# Designing a minibinder against the probable antitoxin TacA

The target was the probable antitoxin TacA from Sinorhizobium fredii.

Target sequence: MKEPVMRAIKDVTIDIDEPNTVRMNFRTKERVKRTIQRAAALSGLDDSAFTINAAYQSAIATIAAHEATLLQTTDYQAFFDALDNPPKPTDRLRDAFKRYSETVVSK

Starting binder sequence: GLSKEEALKKARELIKEKFLENGGEFTSKDAKEVIAVLKEADEGITEETADAFAEEYKGEEDLQEKPFKFLLTKKISPIQKVGIIIMLLANQ

Predicted complex (target, then binder):
Amino acid sequence: MKEPVMRAIKDVTIDIDEPNTVRMNFRTKERVKRTIQRAAALSGLDDSAFTINAAYQSAIATIAAHEATLLQTTDYQAFFDALDNPPKPTDRLRDAFKRYSETVVSK
Amino acid sequence: GLSKEEALKKARELIKEKFLENGGEFTSKDAKEVIAVLKEADEGITEETADAFAEEYKGEEDLQEKPFKFLLTKKISPIQKVGIIIMLLANQ
């Protein structure tokens, strides 16, 4: 169950040890900009900081949803056992492994 | 270079450590670290071949009955990739 939606007041990009040197430019509708400006003010951030922070957090969440599965603690033992005693692969999968490995080595 | 047994032991321990440190999350960066360890034992193991092996495994009809079934998603996950390689190396 996800936490209730809260106003974001933390700028997570401030923890990145890099200077702000890259320009991002885009156009939007006036109503969209005004809404962003109001949300930024309520969050204690300027427009640019609010917009970049929201987009960056959304990008992180999107990438994580595509690149990781969170394993429940109740599944840890079963997964660790499978790592230590993995099942036999099919002959098809073994043949593919040998074929791809030979291709990479020969390059 | 590592022997197959040494690389497998290191890879398993690294995976377990990553899960325990990250509350059960395993990322693409974590997978790259594990693949680098396994590559020391078998130069055919790369990020590219790991992706290919995961696609082959995803196509197997008996995936629902395998010990890795809780890692199966519509998309190939980082832990699925490294688990398949460990299965293949351990059974060579």

All structures and binding effects described here were predicted by computation, and none was measured.

## Round 1

The first substitution was E to P at position 43, where a binder loop grazed target V104. Predicted binding was about the same, so the starting design remained the incumbent, the best so far and the basis for the next round. The variant could not be placed confidently on the target, leaving its contacts unknown.

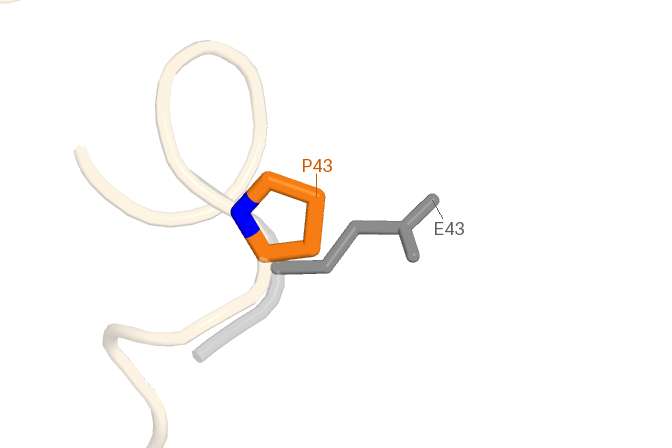
E to P at position 43, with the old side chain gray and the new one orange; target residues, blue in close-ups, are too distant to appear. In every panel, a dashed line is a polar contact in that particular model; the text counts only contacts that most of the models share.

## Round 2

The substitution was F to V at position 19, in helix 1, where the ring lay against target L71, F79 and F80. The modelled interaction got stronger, and the variant became the incumbent. V19 rested against target Y76 and F80, while binder T27 gained contact with target A68. A smaller hydrophobic group may have fitted more easily among the target's aromatic rings.

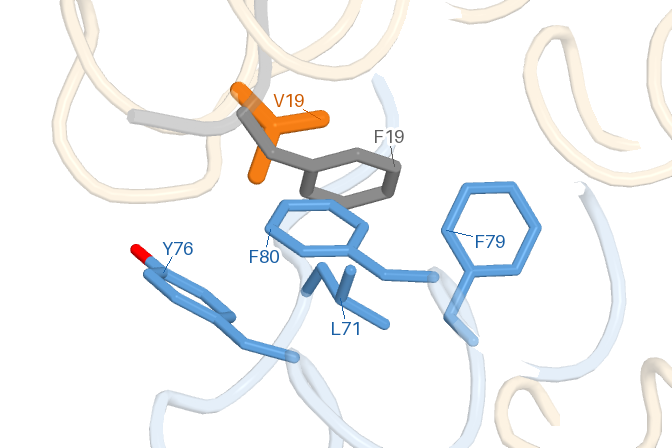
F to V at position 19, with target L71, Y76, F79 and F80.

## Round 3

In helix 4, I to V at position 84 shortened a residue with no consistent target contact. The variant scored about level with the incumbent and was set aside. V84 also made no lasting contact, so the lost carbon probably mattered little.

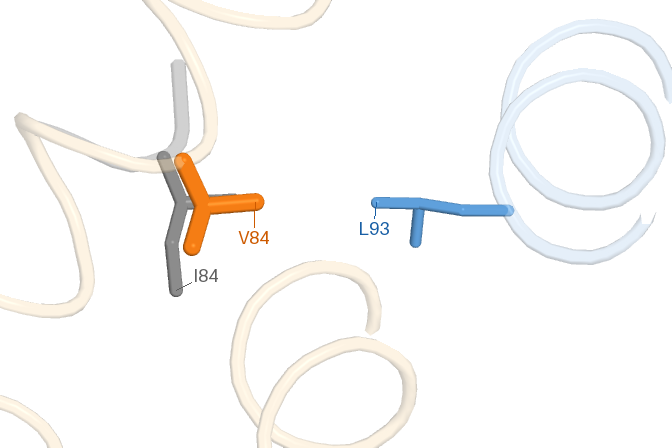
I to V at position 84, with target L93.

## Round 4

Next came T to M at position 49, a helix 3 site touching target Y100. Predicted binding hardly changed, and the incumbent stayed. M49 reached target F97 as well as Y100, and its backbone hydrogen-bonded to Y100. Losses elsewhere, including the contact of binder E56 with target L93, may have offset these gains.

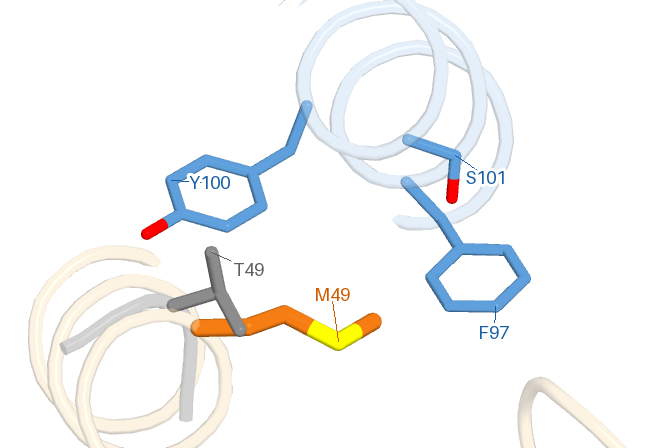
T to M at position 49, with target F97, Y100 and S101.

## Round 5

This round tested R to Y at position 12. The helix 1 arginine lay against target L83 and D84 and hydrogen-bonded to the L83 backbone. The variant was predicted to bind far more weakly and was rejected. No reliable arrangement of the complex emerged, but a neutral, rigid ring plausibly could not replace a long, positive hydrogen-bond donor beside an acidic residue.

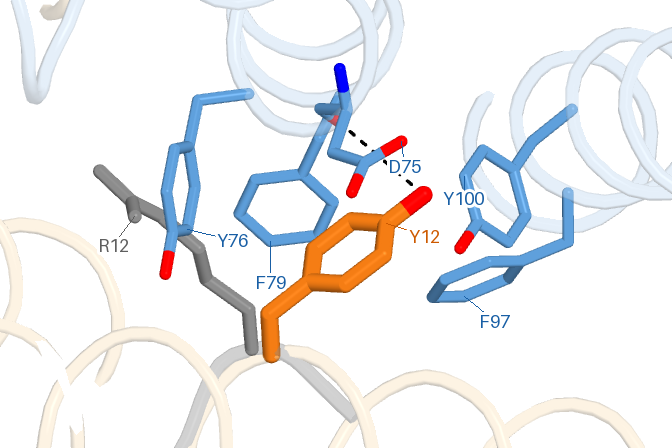
R to Y at position 12, with the old binder overlaid on the new pose and target D75, Y76, F79, F97 and Y100 drawn.

## Round 6

Four substitutions came together: V to F at position 19, E to P at position 43, F to A at position 53 and I to V at position 84. V19 had touched target Y76 and F80, and F53, in helix 3, target F97 and Y100; the others lacked stable contacts. The combination scored below the incumbent and was dropped. Its placement was uncertain. Undoing round 2 probably contributed, though the other substitutions' shares could not be separated.

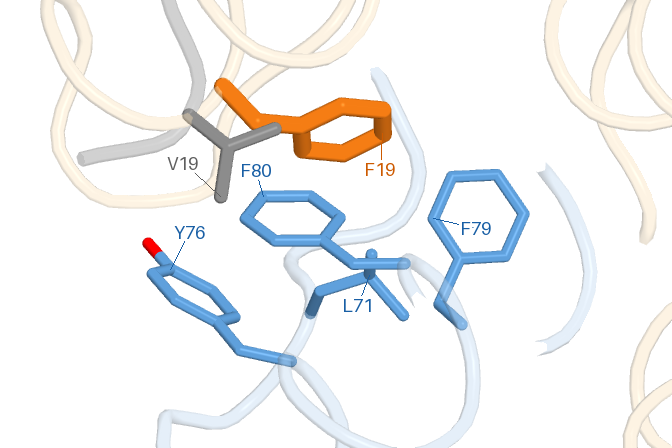
V to F at position 19, with target L71, Y76, F79 and F80.

## Round 7

V to F at position 19 was paired with G to N at position 44. The valine sat against target Y76 and F80, and the loop glycine brushed target V104. This design was expected to be a weaker binder and was not kept. Its contacts could not be modelled reliably, although round 2 suggested the phenylalanine as a cause.

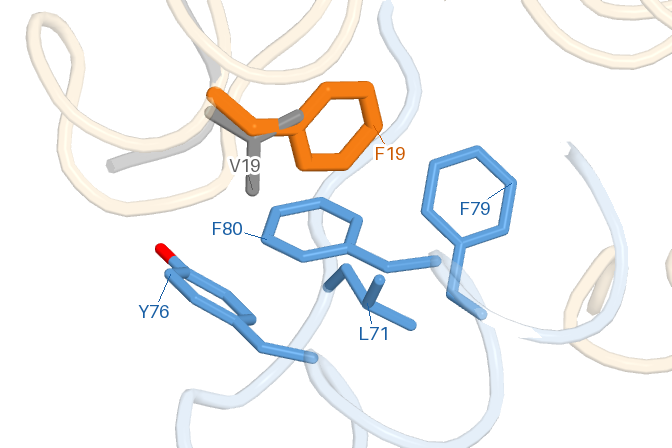
V to F at position 19, beside target L71, Y76, F79 and F80.

## Round 8

A single substitution, V to Y at position 19, replaced the valine lying against target Y76 and F80. The modelled interaction got much weaker, so valine stayed. No trustworthy pose was found. Tyrosine may have combined the bulk of phenylalanine with the cost of burying a polar hydroxyl.

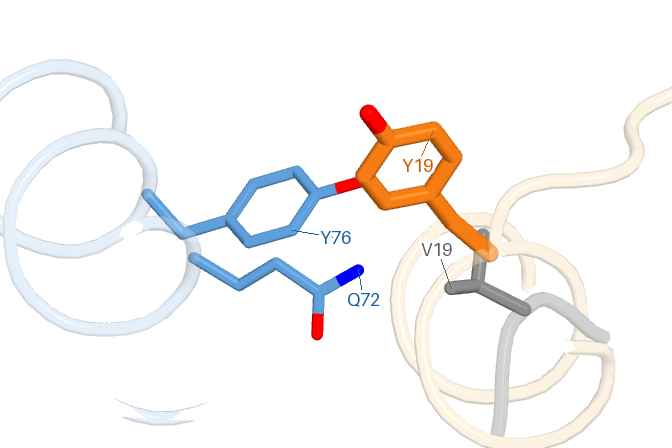
V to Y at position 19, with the old binder overlaid on the new pose and target Q72 and Y76 drawn.

## Round 9

V to F at position 19 was combined with G to V at position 44. V19 had met target Y76 and F80, while G44 only skimmed target V104. The pair was predicted to bind worse and was discarded. F19 again contacted target L71, F79 and F80, and V44 nestled against target F97, Y100, S101 and V104, but binder E56 and Y57 lost target L93. The added loop contacts apparently could not compensate for the ring at position 19.

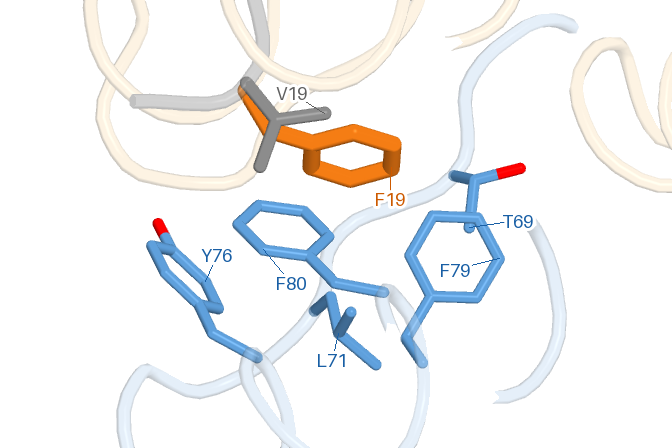
V to F at position 19, with target T69, L71, Y76, F79 and F80.

## Round 10

The substitutions were F to Y at position 26, S to R at position 28, D to Y at position 42 and G to W at position 44. F26, in the binder's strand, shared a backbone hydrogen bond with target T69; the others lightly touched target E67, F97 and V104, respectively. Predicted binding was essentially unchanged, and the incumbent held.

Y26 kept the backbone bond, R28 formed a salt bridge with target E67, and Y42 found no regular partner. W44 spread across target F97, Y100, S101, V104 and V105. Contacts lost elsewhere, such as binder R12 against target D84, may have cancelled any benefit.

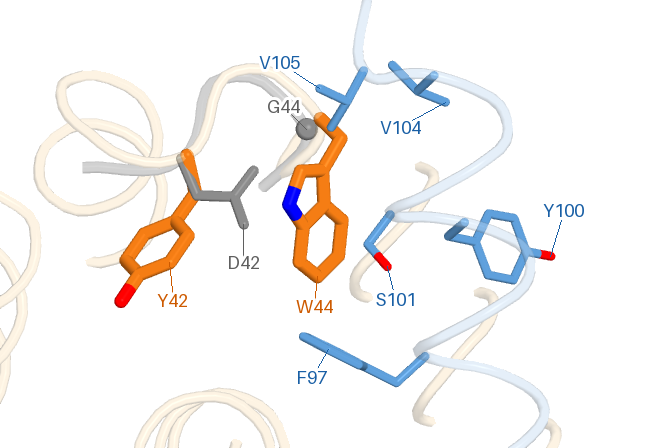
G to W at position 44 and D to Y at position 42, with target F97, Y100, S101, V104 and V105.

## Round 11

F to L at position 53 accompanied L to S at position 63. F53 had leaned on target F97 and Y100, whereas loop residue L63 had no persistent contact. Predicted to bind more tightly, this design became the incumbent.

L53 touched target A96 as well as F97 and Y100, while S63 stayed off the interface. Binder E56 gained a salt bridge to target R99 and a hydrogen bond to Y100. Leucine may have let helix 3 settle better, but neither substitution was tested alone.

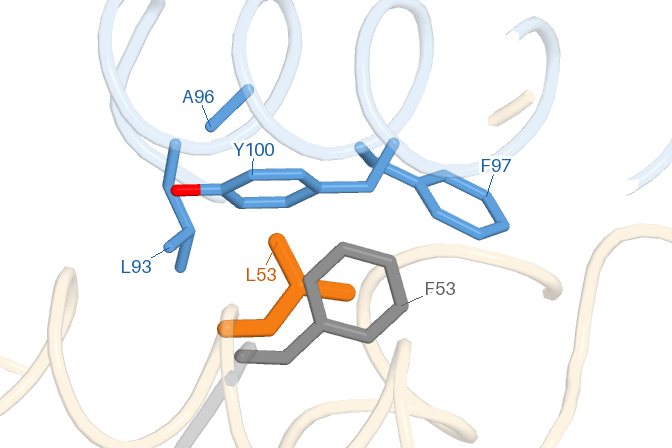
F to L at position 53, with target L93, A96, F97 and Y100.

## Round 12

This round joined E to W at position 21 with E to A at position 60. E21, in helix 1, had no regular target partner; E60, in helix 3, touched and hydrogen-bonded to target T90. The modelled interaction stayed about as strong, and neither was adopted. W21 remained unengaged and A60 merely grazed target R92. Binder E65 now hydrogen-bonded to target T90, perhaps replacing the lost bond.

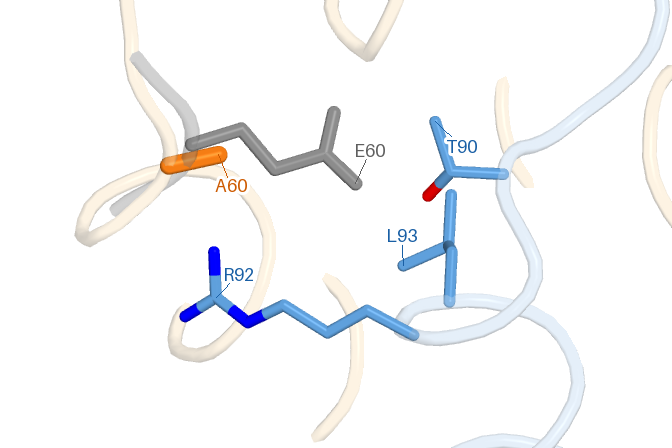
E to A at position 60, with target T90, R92 and L93.

## Round 13

E to P at position 43 came with G to A at position 83. E43 had brushed target V104 and V105, and G83, in helix 4, target L83. The variant scored on a par with the incumbent, which was retained. P43 kept the same faint contacts, and the A83 methyl group reached target F79. Binder F68 lost that ring, suggesting an exchange of contacts with little net gain.

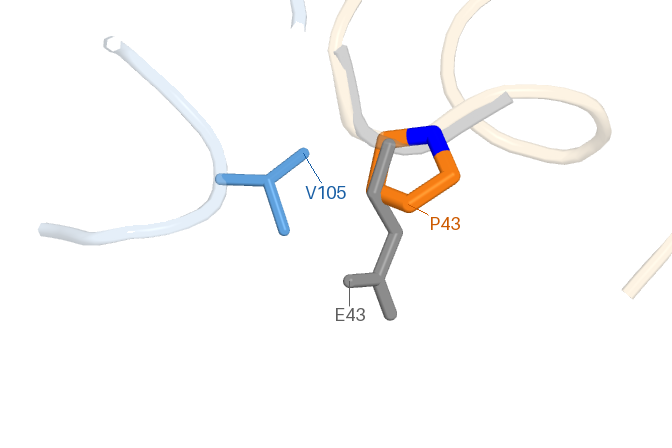
E to P at position 43, with target V105.

## Round 14

The substitutions were Y to V at position 57 and S to H at position 77. Y57, in helix 3, just reached target L93, while loop residue S77 touched and hydrogen-bonded to target T69. The design was expected to bind about equally well and was not carried forward. V57 sat more fully against target L93, but H77 lost T69, so gain and loss may have balanced.

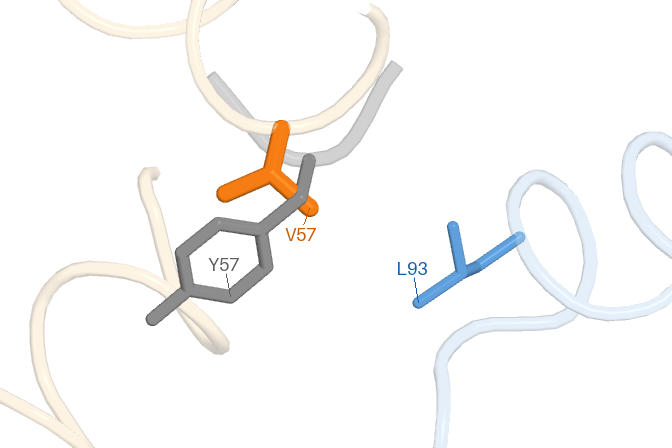
Y to V at position 57, with target L93.

## Round 15

D to N at position 42 was tried with T to V at position 49. Both old residues touched target F97, D42 only marginally. Predicted affinity was similar, leaving the incumbent in place. N42 still grazed target F97, and V49 shifted to target Y100. As in round 4, a more hydrophobic position 49 seemed to offer little.

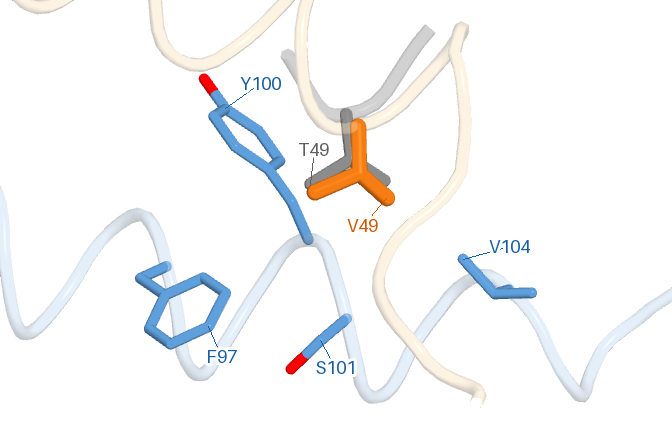
T to V at position 49, with target F97, Y100, S101 and V104.

## Round 16

This variant carried A to S at position 31, G to K at position 59, F to Y at position 70 and G to A at position 83. A31, in helix 2, had no stable contact; G59, in helix 3, skimmed target R92; and G83 brushed target L83. Loop residue F70 lay against target D75, A78 and F79. The design was predicted to bind slightly better and became the incumbent.

A83 met target F79, while S31 and Y70 made no lasting contact. K59 put a positive charge near target R92, normally unfavorable, although binder E60 gained a salt bridge to that arginine. These mixed contacts did not explain the small gain, and no single substitution could be credited.

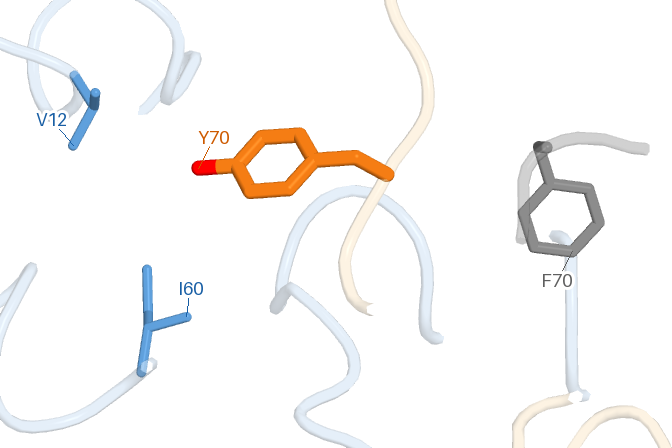
F to Y at position 70, with the old binder overlaid on the new pose and target V12 and I60 drawn.

## Round 17

The substitutions were V to L at position 19, E to P at position 43, L to A at position 53 and I to L at position 79. V19 had contacted target L71, Y76 and F80; E43 grazed target V104 and V105; and L53 met target A96, F97 and Y100. I79, in helix 4, touched target T69 and F79, its backbone hydrogen-bonding to T69. The modelled interaction was about as strong as before, and the incumbent remained.

L19 lay against target L71 and F79, with a backbone hydrogen bond to Y76. P43 rested on target V105, A53 retained only target F97, and L79 added target L71. Gains elsewhere may have masked a cost of shrinking position 53.

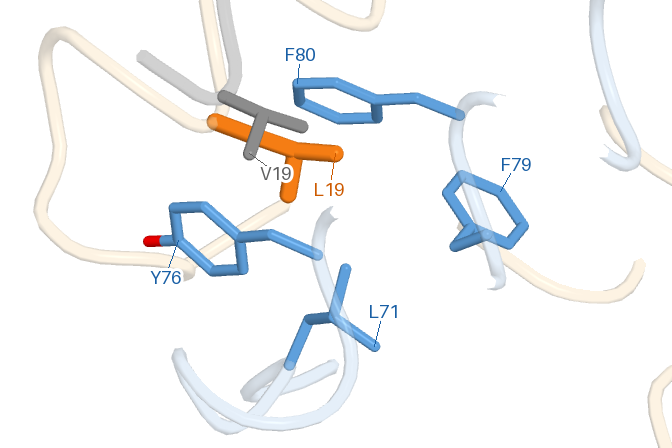
V to L at position 19, with target L71, Y76, F79 and F80.

## Round 18

V to F at position 19 was made alone, replacing the valine against target L71, Y76 and F80. The variant was predicted to bind more weakly and was rejected. F19 touched target L71, F79 and F80 but not Y76. Binder L20 also lost target F80, and binder G23 lost its backbone hydrogen bond to target Y76, suggesting that the ring displaced its neighbors.

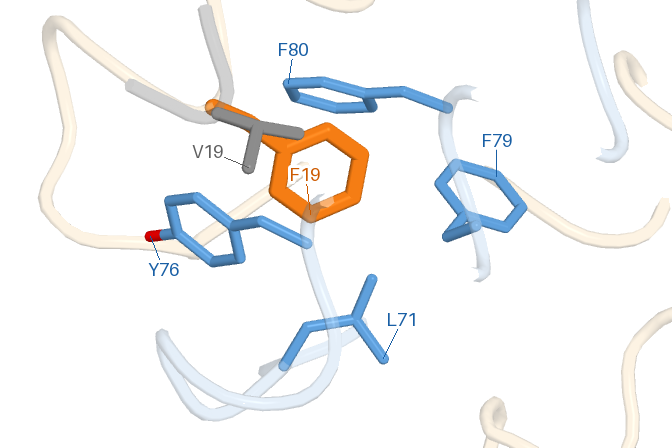
V to F at position 19, among target L71, Y76, F79 and F80.

## The final design

The best design was the incumbent from round 16, carrying V19, S31, L53, K59, S63, Y70 and A83. It scored far above the starting design, and its interface was predicted with moderate confidence.

Final binder sequence: GLSKEEALKKARELIKEKVLENGGEFTSKDSKEVIAVLKEADEGITEETADALAEEYKKEEDSQEKPFKYLLTKKISPIQKVAIIIMLLANQ

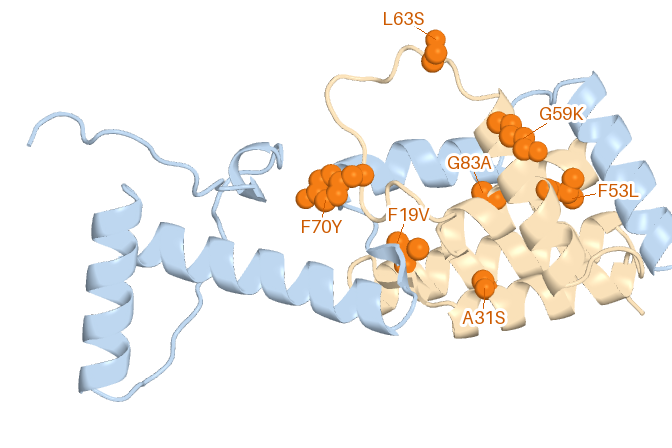
The final complex, with the target pale blue, the binder pale orange and side chains that differ from the start as orange spheres.

## What TacA wants from a binder

The clearest predicted preferences lay in helix 1. Position 19 favored a compact aliphatic side chain against target L71, Y76 and F80: valine scored above phenylalanine and far above tyrosine, while leucine was tolerated in combination. Position 12 favored arginine beside target L83 and D84, though only tyrosine was compared.

At position 53, the predictions favored leucine against target A96, F97 and Y100, with the caveat that it arrived alongside binder S63. The modelled interface also kept a salt bridge from binder K16 to target D84, backbone hydrogen bonds from binder G24 and F26 to target L71 and T69, and hydrophobic contacts from binder I79, M87 and L88 to target F79, P89 and L93.

The predictions argued against aromatic rings at position 19 and tyrosine at position 12. They also gave no reason to add bulk at positions 44 or 49, where variants with extra contacts never scored above the incumbent.